Engineer: How does a nanobody grip a site where greasy helix side chains sit among charges and a polar loop? The target is a DUF4806 domain-containing protein from Cardiocondyla obscurior.

Target sequence: MNRKMDIIINMLSNGRANQNVLNMNNDYSLLPEFPLKNIKELNDFQHQLQRNVQIRKQFVSIQMYIFYFYLQKNKISIIGGTSYANKVQNIFKYILTDTLCLRLSWTGLKGTTAIKDTAIATIVTDYVTCVEQCTLDDVRKIIQEWLRHAGDRVKYQQNKS

Starting nanobody: QVQLQESGGGLVQPGGSLRLSCAASGSTISGYTMGWYRQAPGKQREQVATIKPDGGTAYADSVKGRFTISRDNAKNTVYLQMNSLKPEDTAVYYCNAIRLSDGLLEPSSWGQGTQVTVSS

Backbone model:
Amino acid sequence: MNRKMDIIINMLSNGRANQNVLNMNNDYSLLPEFPLKNIKELNDFQHQLQRNVQIRKQFVSIQMYIFYFYLQKNKISIIGGTSYANKVQNIFKYILTDTLCLRLSWTGLKGTTAIKDTAIATIVTDYVTCVEQCTLDDVRKIIQEWLRHAGDRVKYQQNKS
Amino acid sequence: QVQLQESGGGLVQPGGSLRLSCAASGSTISGYTMGWYRQAPGKQREQVATIKPDGGTAYADSVKGRFTISRDNAKNTVYLQMNSLKPEDTAVYYCNAIRLSDGLLEPSSWGQGTQVTVSS
């Protein structure tokens, strides 16, 4: 995982990015190791995001690299389709395990932890709506769908082994 | 520090039209993604339209085909043309701005909004 991110960062550093993008490679050290695995790690990261602007900047910046990594690995065209949906899904796949997603819902119903109004959800939503042609509700629906299907993804992984 | 002031609201009959304006000061809006939001009593604020610096737009399903967002960077103003108004469009309307600059998301503050009332 870290090796693949280093490769993507080096590609951006070597020909596509200005000085600020190069410095972003050096600034990911404040982020926790992703994916987050449990509610305690989620809450710890939430509190870090609330308290530290540099952690927020690193979290915003890494979302761009997650998207480029996904496109390269899958050879997907950047143009066409609902690219915001893929961007949201890949960010959430990167930052949260499926077993953690089982403990989450948008509003926190039936013993789950609410993700609505968290810094994590807000920053992802604000980033995607800023860089993609979509509304906040469009992003919210993708997040809700991702969380709702976590059980299906866990069952799929168990069946592959 | 972009500051936003909404105007153009009022009372209108169902099927009527209104044009809202969002005047910006303190900074140019040319690099910002602008949005219109609304909040009815007892409901959460919802985004109804957004427009990117390059002119790309998106709309909530409830207003597609009836509302049009536009921007005039020379006047530092964003507009919402609202046609075929329905009673469920009754709300306080707000504009908001956000940009991504050097890894930092920079949202504007919320203004006071402008009231739109659609009633027979």
């Amino acid at each position: 995982m870290n090796r693949k991110m280093d490769i993507i960062i080096n590609m951006l550093s070597n020909g596509r990015a200005n000085q600020n993008v190069l410095n972003m490679n050096n600034d990911y050290s404040l982020l926790p190791e992703f994916p987050l695995k449990n509610i305690k790690e989620l809450n710890d990261f939430q509190h870090q995001l609330q308290r530290n602007v540099q952690i927020r900047k690193q979290f915003v910046s890494i979302q761009m690299y997650i998207f480029y990594f996904y496109l390269q690995k899958n050879k997907i065209s950047i143009i066409g389709g609902t690219s915001y949906a893929n961007k949201v899904q890949n960010i959430f796949k990167y930052i949260l395990t499926d077993t953690l997603c089982l403990r989450l819902s948008w509003t926190g119903l039936k013993g789950t932890t609410a993700i609505k109004d968290t810094a994590i959800a807000t920053i992802v939503t604000d980033y995607v709506t800023c860089v993609e042609q979509c509304t906040l509700d469009d992003v919210r629906k993708i997040i809700q769908e991702w969380l709702r299907h976590a059980g299906d993804r866990v069952k799929y992984q168990q069946n592959k082994s | 520090q972009v500051q936003l002031q909404e105007s153009g609201g009022g009372l209108v009959q169902p099927g009527g039209s209104l044009r809202l304006s969002c005047a910006a000061s303190g900074s140019t809006i040319s690099g910002y993604t602008m949005g219109w939001y609304r909040q009815a009593p007892g409901k959460q604020r919802e985004q109804v339209a957004t427009i990117k610096p390059d002119g790309g737009t998106a709309y909530a399903d409830s207003v597609k085909g009836r509302f049009t967002i536009s921007r005039d960077n020379a006047k530092n103003t964003v507009y919402l043309q609202m046609n075929s108004l329905k009673p469920e469009d009754t709300a306080v309307y707000y504009c908001n701005a956000i940009r991504l600059s050097d890894g930092l998301l920079e949202p504007s503050s919320w203004g006071q909004g402008t009231q739109v009332t659609v009633s027979s």

Analyst: It has to cover hydrophobic surface without stranding polar groups. All structures and outcomes here are computed, with no experiment behind them. Numbering runs sequentially along each chain, not by an antibody scheme.

Engineer: Mutations are always in the nanobody, each compared with the best design so far, the reference. Would Leu105 to His, in CDR3, mature affinity?

Analyst: No, predicted affinity erodes. Leucine nestles against the target's Val60, Asp126, Tyr127 and Cys130, whereas the histidine variant cannot be placed reliably. A polar ring probably suits this largely hydrophobic patch poorly.

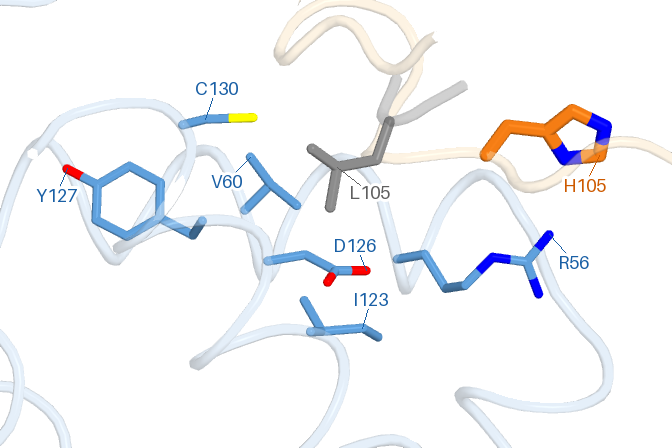
Leu105 to His near target Val60, Asp126, Tyr127 and Cys130, with the old side chain gray, the new orange and target residues blue. Dashes in these pictures mark polar contacts in a single prediction; only those that persist from model to model count as bonds in the text.

Engineer: True or false: Arg99 to Gly, in CDR3, weakens binding.

Analyst: True, it is predicted to become far weaker, with no dependable binding geometry. Arginine only grazes target Cys130, so contacts explain little; glycine may loosen the loop.

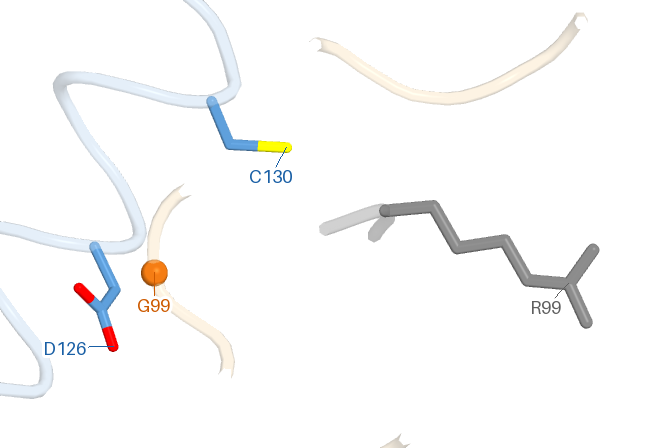
Arg99 to Gly, overlaid on the earlier pose, near target Asp126 and Cys130.

Engineer: What is expected from Thr50 to Ala in CDR2 with Ile98 to Val in CDR3?

Analyst: Likely severe impairment, and the placement becomes uncertain. Thr50 brushes target Cys134, and Ile98 rests on target Asp126. Both side chains shrink, but their effects cannot be separated.

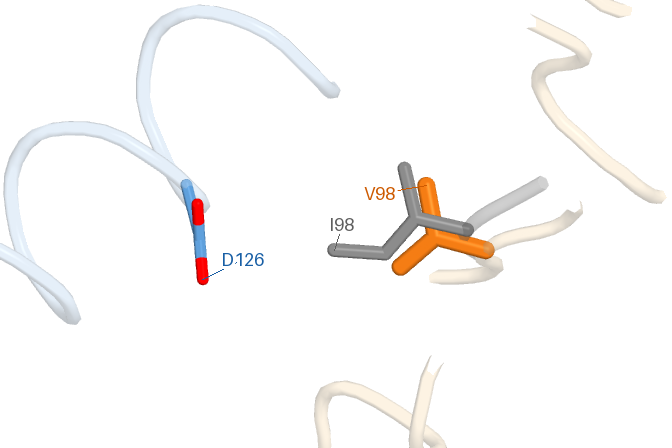
Ile98 to Val beside target Asp126.

Engineer: Would Gly103 to Arg, in CDR3, mature affinity?

Analyst: No, predicted affinity falls sharply. Glycine skims the target's Lys57, Val60 and Ser61, while the arginine variant has no trustworthy pose. A positive charge near that lysine may be unwelcome.

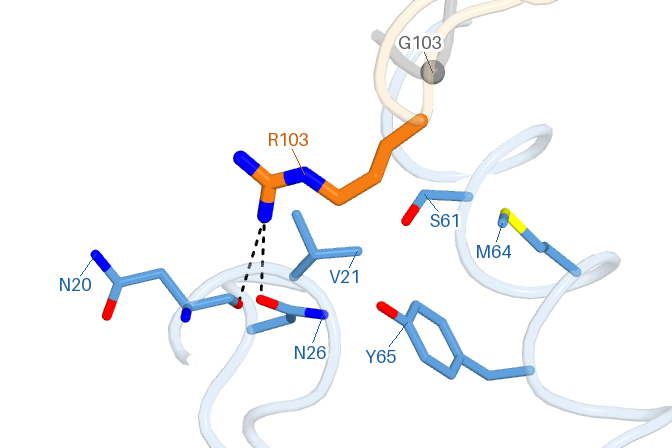
Gly103 to Arg near target Asn20, Ser61, Met64 and Tyr65.

Engineer: True or false: Tyr59 to Asn in CDR2 with Gly103 to Ser weakens binding.

Analyst: True, the prediction is much weaker, again without a reliable pose. Tyr59 only brushes target Thr135, and Gly103 also makes little contact, so the interface does not tell us why or which mutation matters.

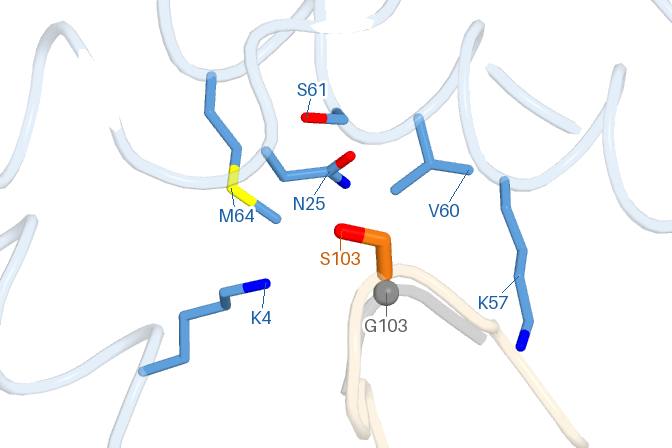
Gly103 to Ser near target Lys57, Val60, Ser61 and Met64.

Engineer: What is the expected outcome of Ser108 to Arg, in CDR3?

Analyst: Likely improved, and this becomes the reference. Serine makes no lasting contact, but arginine forms a salt bridge with target Asp126 and a hydrogen bond to target Thr129. Its length and positive charge appear to reach partners that serine cannot.

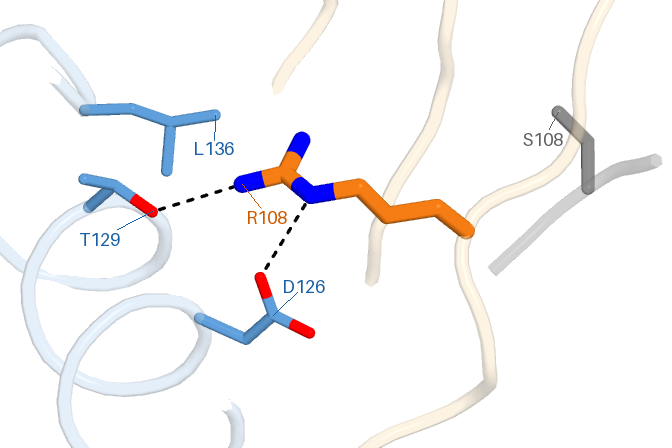
Ser108 to Arg with target Asp126, Thr129 and Leu136.

Engineer: Would Thr57 to Glu in CDR2 with Leu105 to Tyr mature affinity?

Analyst: No, modelled affinity erodes badly. Position 57 loses its backbone hydrogen bond to target Gln133. Tyrosine hydrogen-bonds to target Asp126 and meets target Lys57 and Ile123, but gives up target Tyr127 and Cys130. Nanobody Leu100 gains contact with target Val60 and Cys130, while nanobody Thr33 loses its bond to the Cys130 backbone. Either mutation could be responsible.

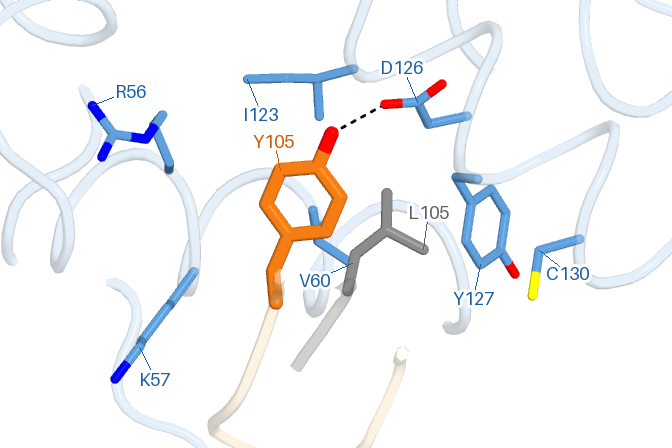
Leu105 to Tyr among target Lys57, Val60, Ile123, Asp126, Tyr127 and Cys130.

Engineer: True or false: Arg99 to Tyr with Leu105 to Phe weakens binding.

Analyst: True, it is predicted to be far weaker, with no convincing placement. Phenylalanine keeps position 105 hydrophobic but may fit worse than branched leucine. Replacing Arg99 alone was already very costly, so the ring need not be the cause.

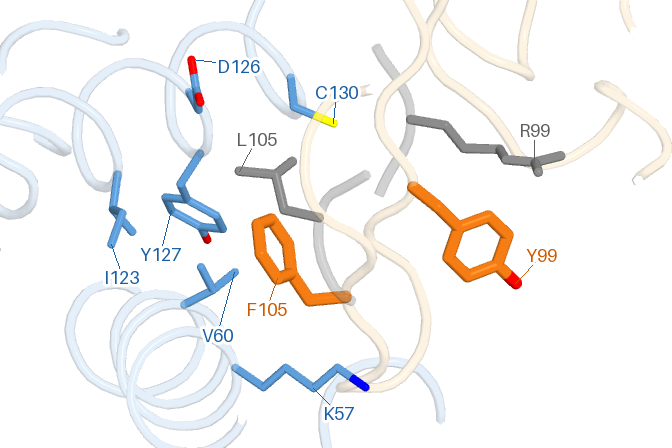
Leu105 to Phe and Arg99 to Tyr near target Val60, Asp126, Tyr127 and Cys130.

Engineer: What is expected from Gly103 to Phe?

Analyst: Likely comparable to the reference, which stays. The ring lies against the target's Asn20, Ser61 and Met64, and nanobody Lys52 picks up target Val131, for no net gain. Bulk alone therefore seems not to explain the earlier losses at 103.

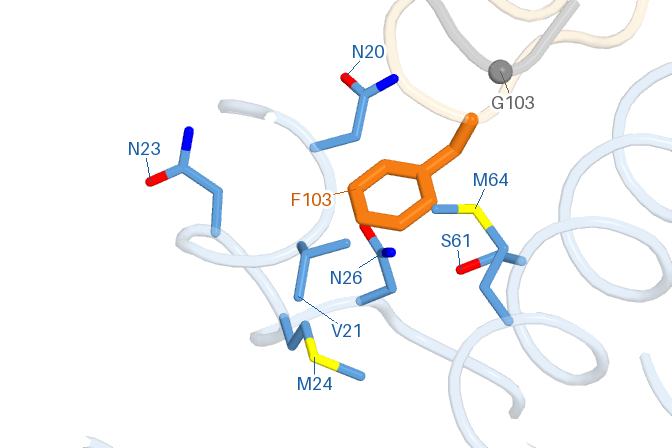
Gly103 to Phe near target Asn20, Ser61 and Met64.

Engineer: Would Thr50 to Tyr mature affinity?

Analyst: No, predicted affinity declines. Tyrosine leans on target Gln133 and hydrogen-bonds to it and to the Cys134 backbone, and nanobody Leu100 gains target Cys130. However, the nanobody's Thr33 loses its bond to Cys130, Lys52 leaves target Glu132, and Ala58 leaves Cys134. The large ring seems to displace its neighbours.

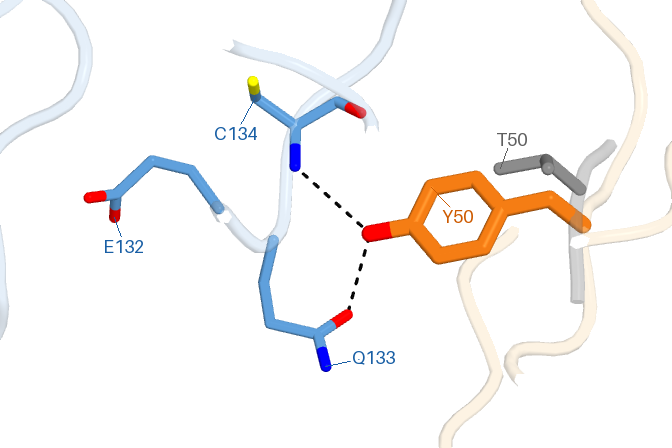
Thr50 to Tyr beside target Glu132, Gln133 and Cys134.

Engineer: True or false: Thr28 to Ser in CDR1 with Arg108 to Ser weakens binding.

Analyst: True, predicted binding weakens. Position 28 has no lasting contact either way. The links to target Asp126 and Thr129 vanish, and framework Tyr37 leaves target Leu136. Losing arginine is the probable cause, since adding it alone helped.

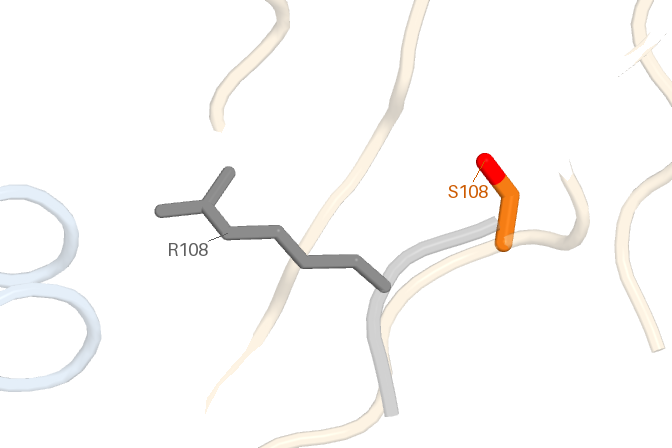
Arg108 to Ser, with the old binder overlaid on the new pose and no target residue close enough to draw.

Engineer: What is expected from Lys52 to Glu in CDR2 with Leu104 to Met in CDR3?

Analyst: Likely heavily impaired. Lysine hydrogen-bonds to the target's Cys130 backbone and lies along Glu132 and Gln133; glutamate hardly reaches them and may be repelled by Glu132. Methionine also loosens the contact Leu104 has with target Lys57, so both may contribute.

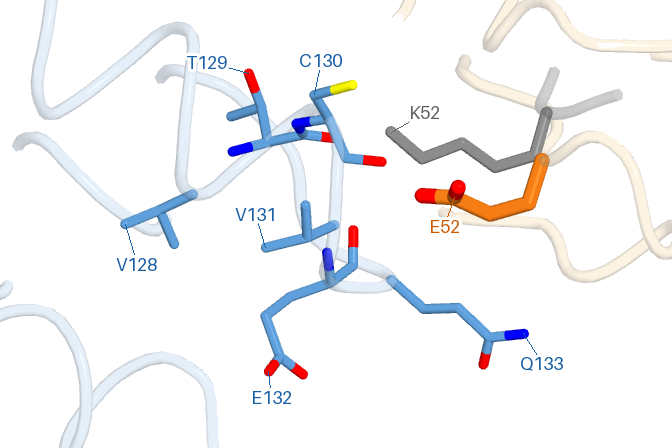
Lys52 to Glu near target Cys130, Glu132 and Gln133.

Engineer: Would Lys52 to Met with Thr57 to Ala mature affinity?

Analyst: Yes, predicted affinity rises, and both join Arg108 in the reference. Methionine gives up lysine's hydrogen bond but lies along the target's Cys130, Val131, Glu132 and Gln133, perhaps fitting snugly with no charge to bury. Alanine keeps the bond to Gln133, which needs only backbone. Neither mutation is tried alone, so the gain belongs to the pair.

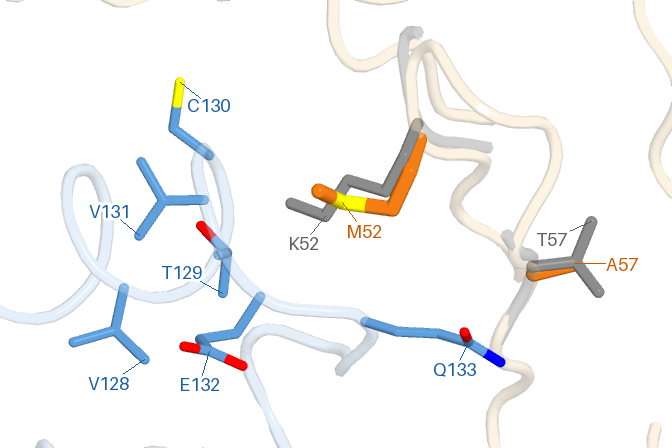
Lys52 to Met and Thr57 to Ala, with target Cys130, Val131, Glu132 and Gln133.

Engineer: True or false: Thr33 to Ile, in CDR1, weakens binding.

Analyst: True, it is predicted to be much weaker, with no reliable pose. Threonine sits against target Cys130 and hydrogen-bonds to its backbone. Isoleucine is larger and lacks a hydroxyl, which probably breaks that anchor.

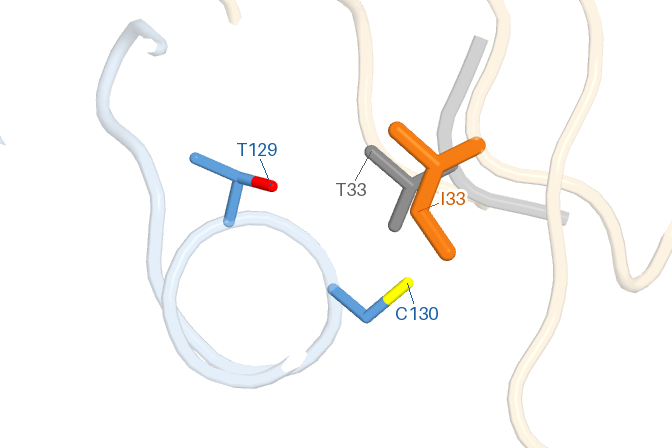
Thr33 to Ile beside target Thr129 and Cys130.

Engineer: What is expected from Leu104 to Ile with Arg108 to Leu?

Analyst: Likely greatly impaired, with the placement in doubt. Leucine at 108 cannot supply arginine's bonds to target Asp126 and Thr129. Isoleucine branches closer to the backbone and may also upset the contact with target Lys57.

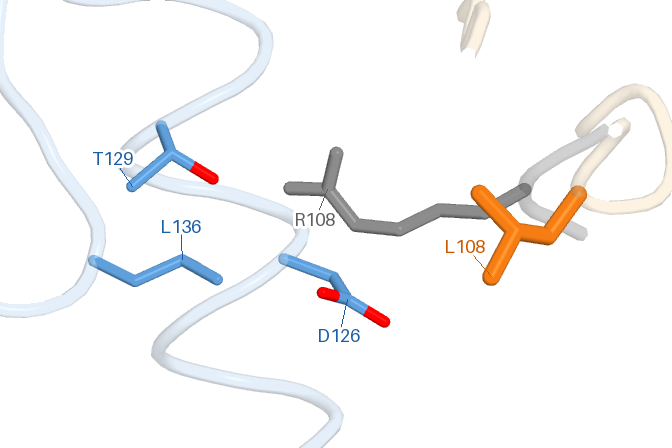
Arg108 to Leu, overlaid on the earlier pose, near target Asp126, Thr129 and Leu136.

Engineer: Would Thr50 to Ser mature affinity?

Analyst: No, predicted affinity stays about flat, and the reference stands. Threonine now rests on target Thr135, whereas serine only grazes target Cys134, and nanobody Met52 slips off target Cys130. Those losses appear to cost little.

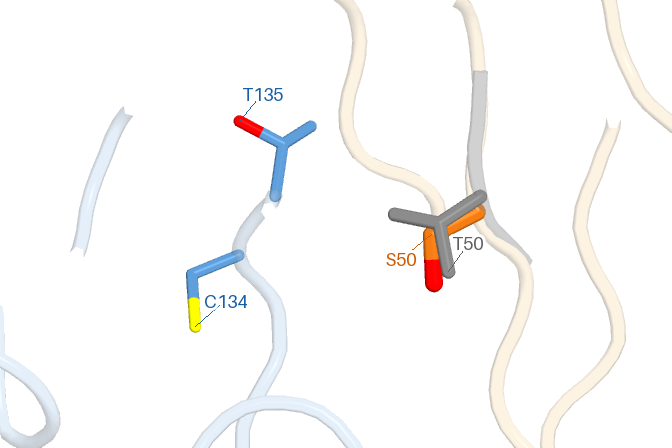
Thr50 to Ser near target Cys134 and Thr135.

Engineer: Which design comes out best overall?

Analyst: The one carrying Lys52 to Met, Thr57 to Ala and Ser108 to Arg. It is predicted to bind far better than the start, though its modelled interface is only moderately certain.

Final nanobody: QVQLQESGGGLVQPGGSLRLSCAASGSTISGYTMGWYRQAPGKQREQVATIMPDGGAAYADSVKGRFTISRDNAKNTVYLQMNSLKPEDTAVYYCNAIRLSDGLLEPRSWGQGTQVTVSS

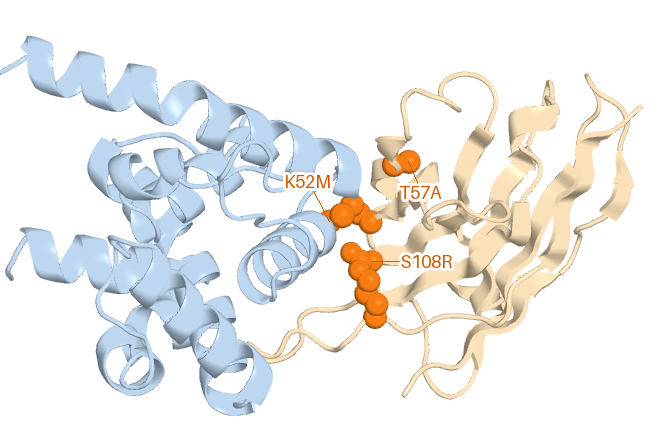
The final complex, target pale blue and nanobody pale orange, with the mutated side chains as orange spheres.

Engineer: So what does this target want from a binder?

Analyst: On its helices, the predictions favor aliphatic CDR3 side chains: Leu105 against target Val60, Tyr127 and Cys130, flanked by Ile98, Leu100 and Leu104. They favor Arg108 reaching target Asp126 and Thr129, and the small, hydroxyl-bearing Thr33 at the Cys130 backbone.

Along target residues 130 to 135, they favor flexible, uncharged Met52 together with small Ala57, and threonine or serine at 50. Nanobody Ala58 also lines this stretch. From the framework, Tyr37 and Gln47 meet target Leu136 and Asp61 pairs with target Lys141, though no trial varies those residues.

They disfavor histidine at 105, glycine at 99, arginine at 103, tyrosine at 50 and isoleucine at 33. Acids at 52 or 57 and larger rings at 105 also look risky, though they appear only in paired mutations. Added contacts alone do not ensure a predicted gain, especially when existing ones are displaced.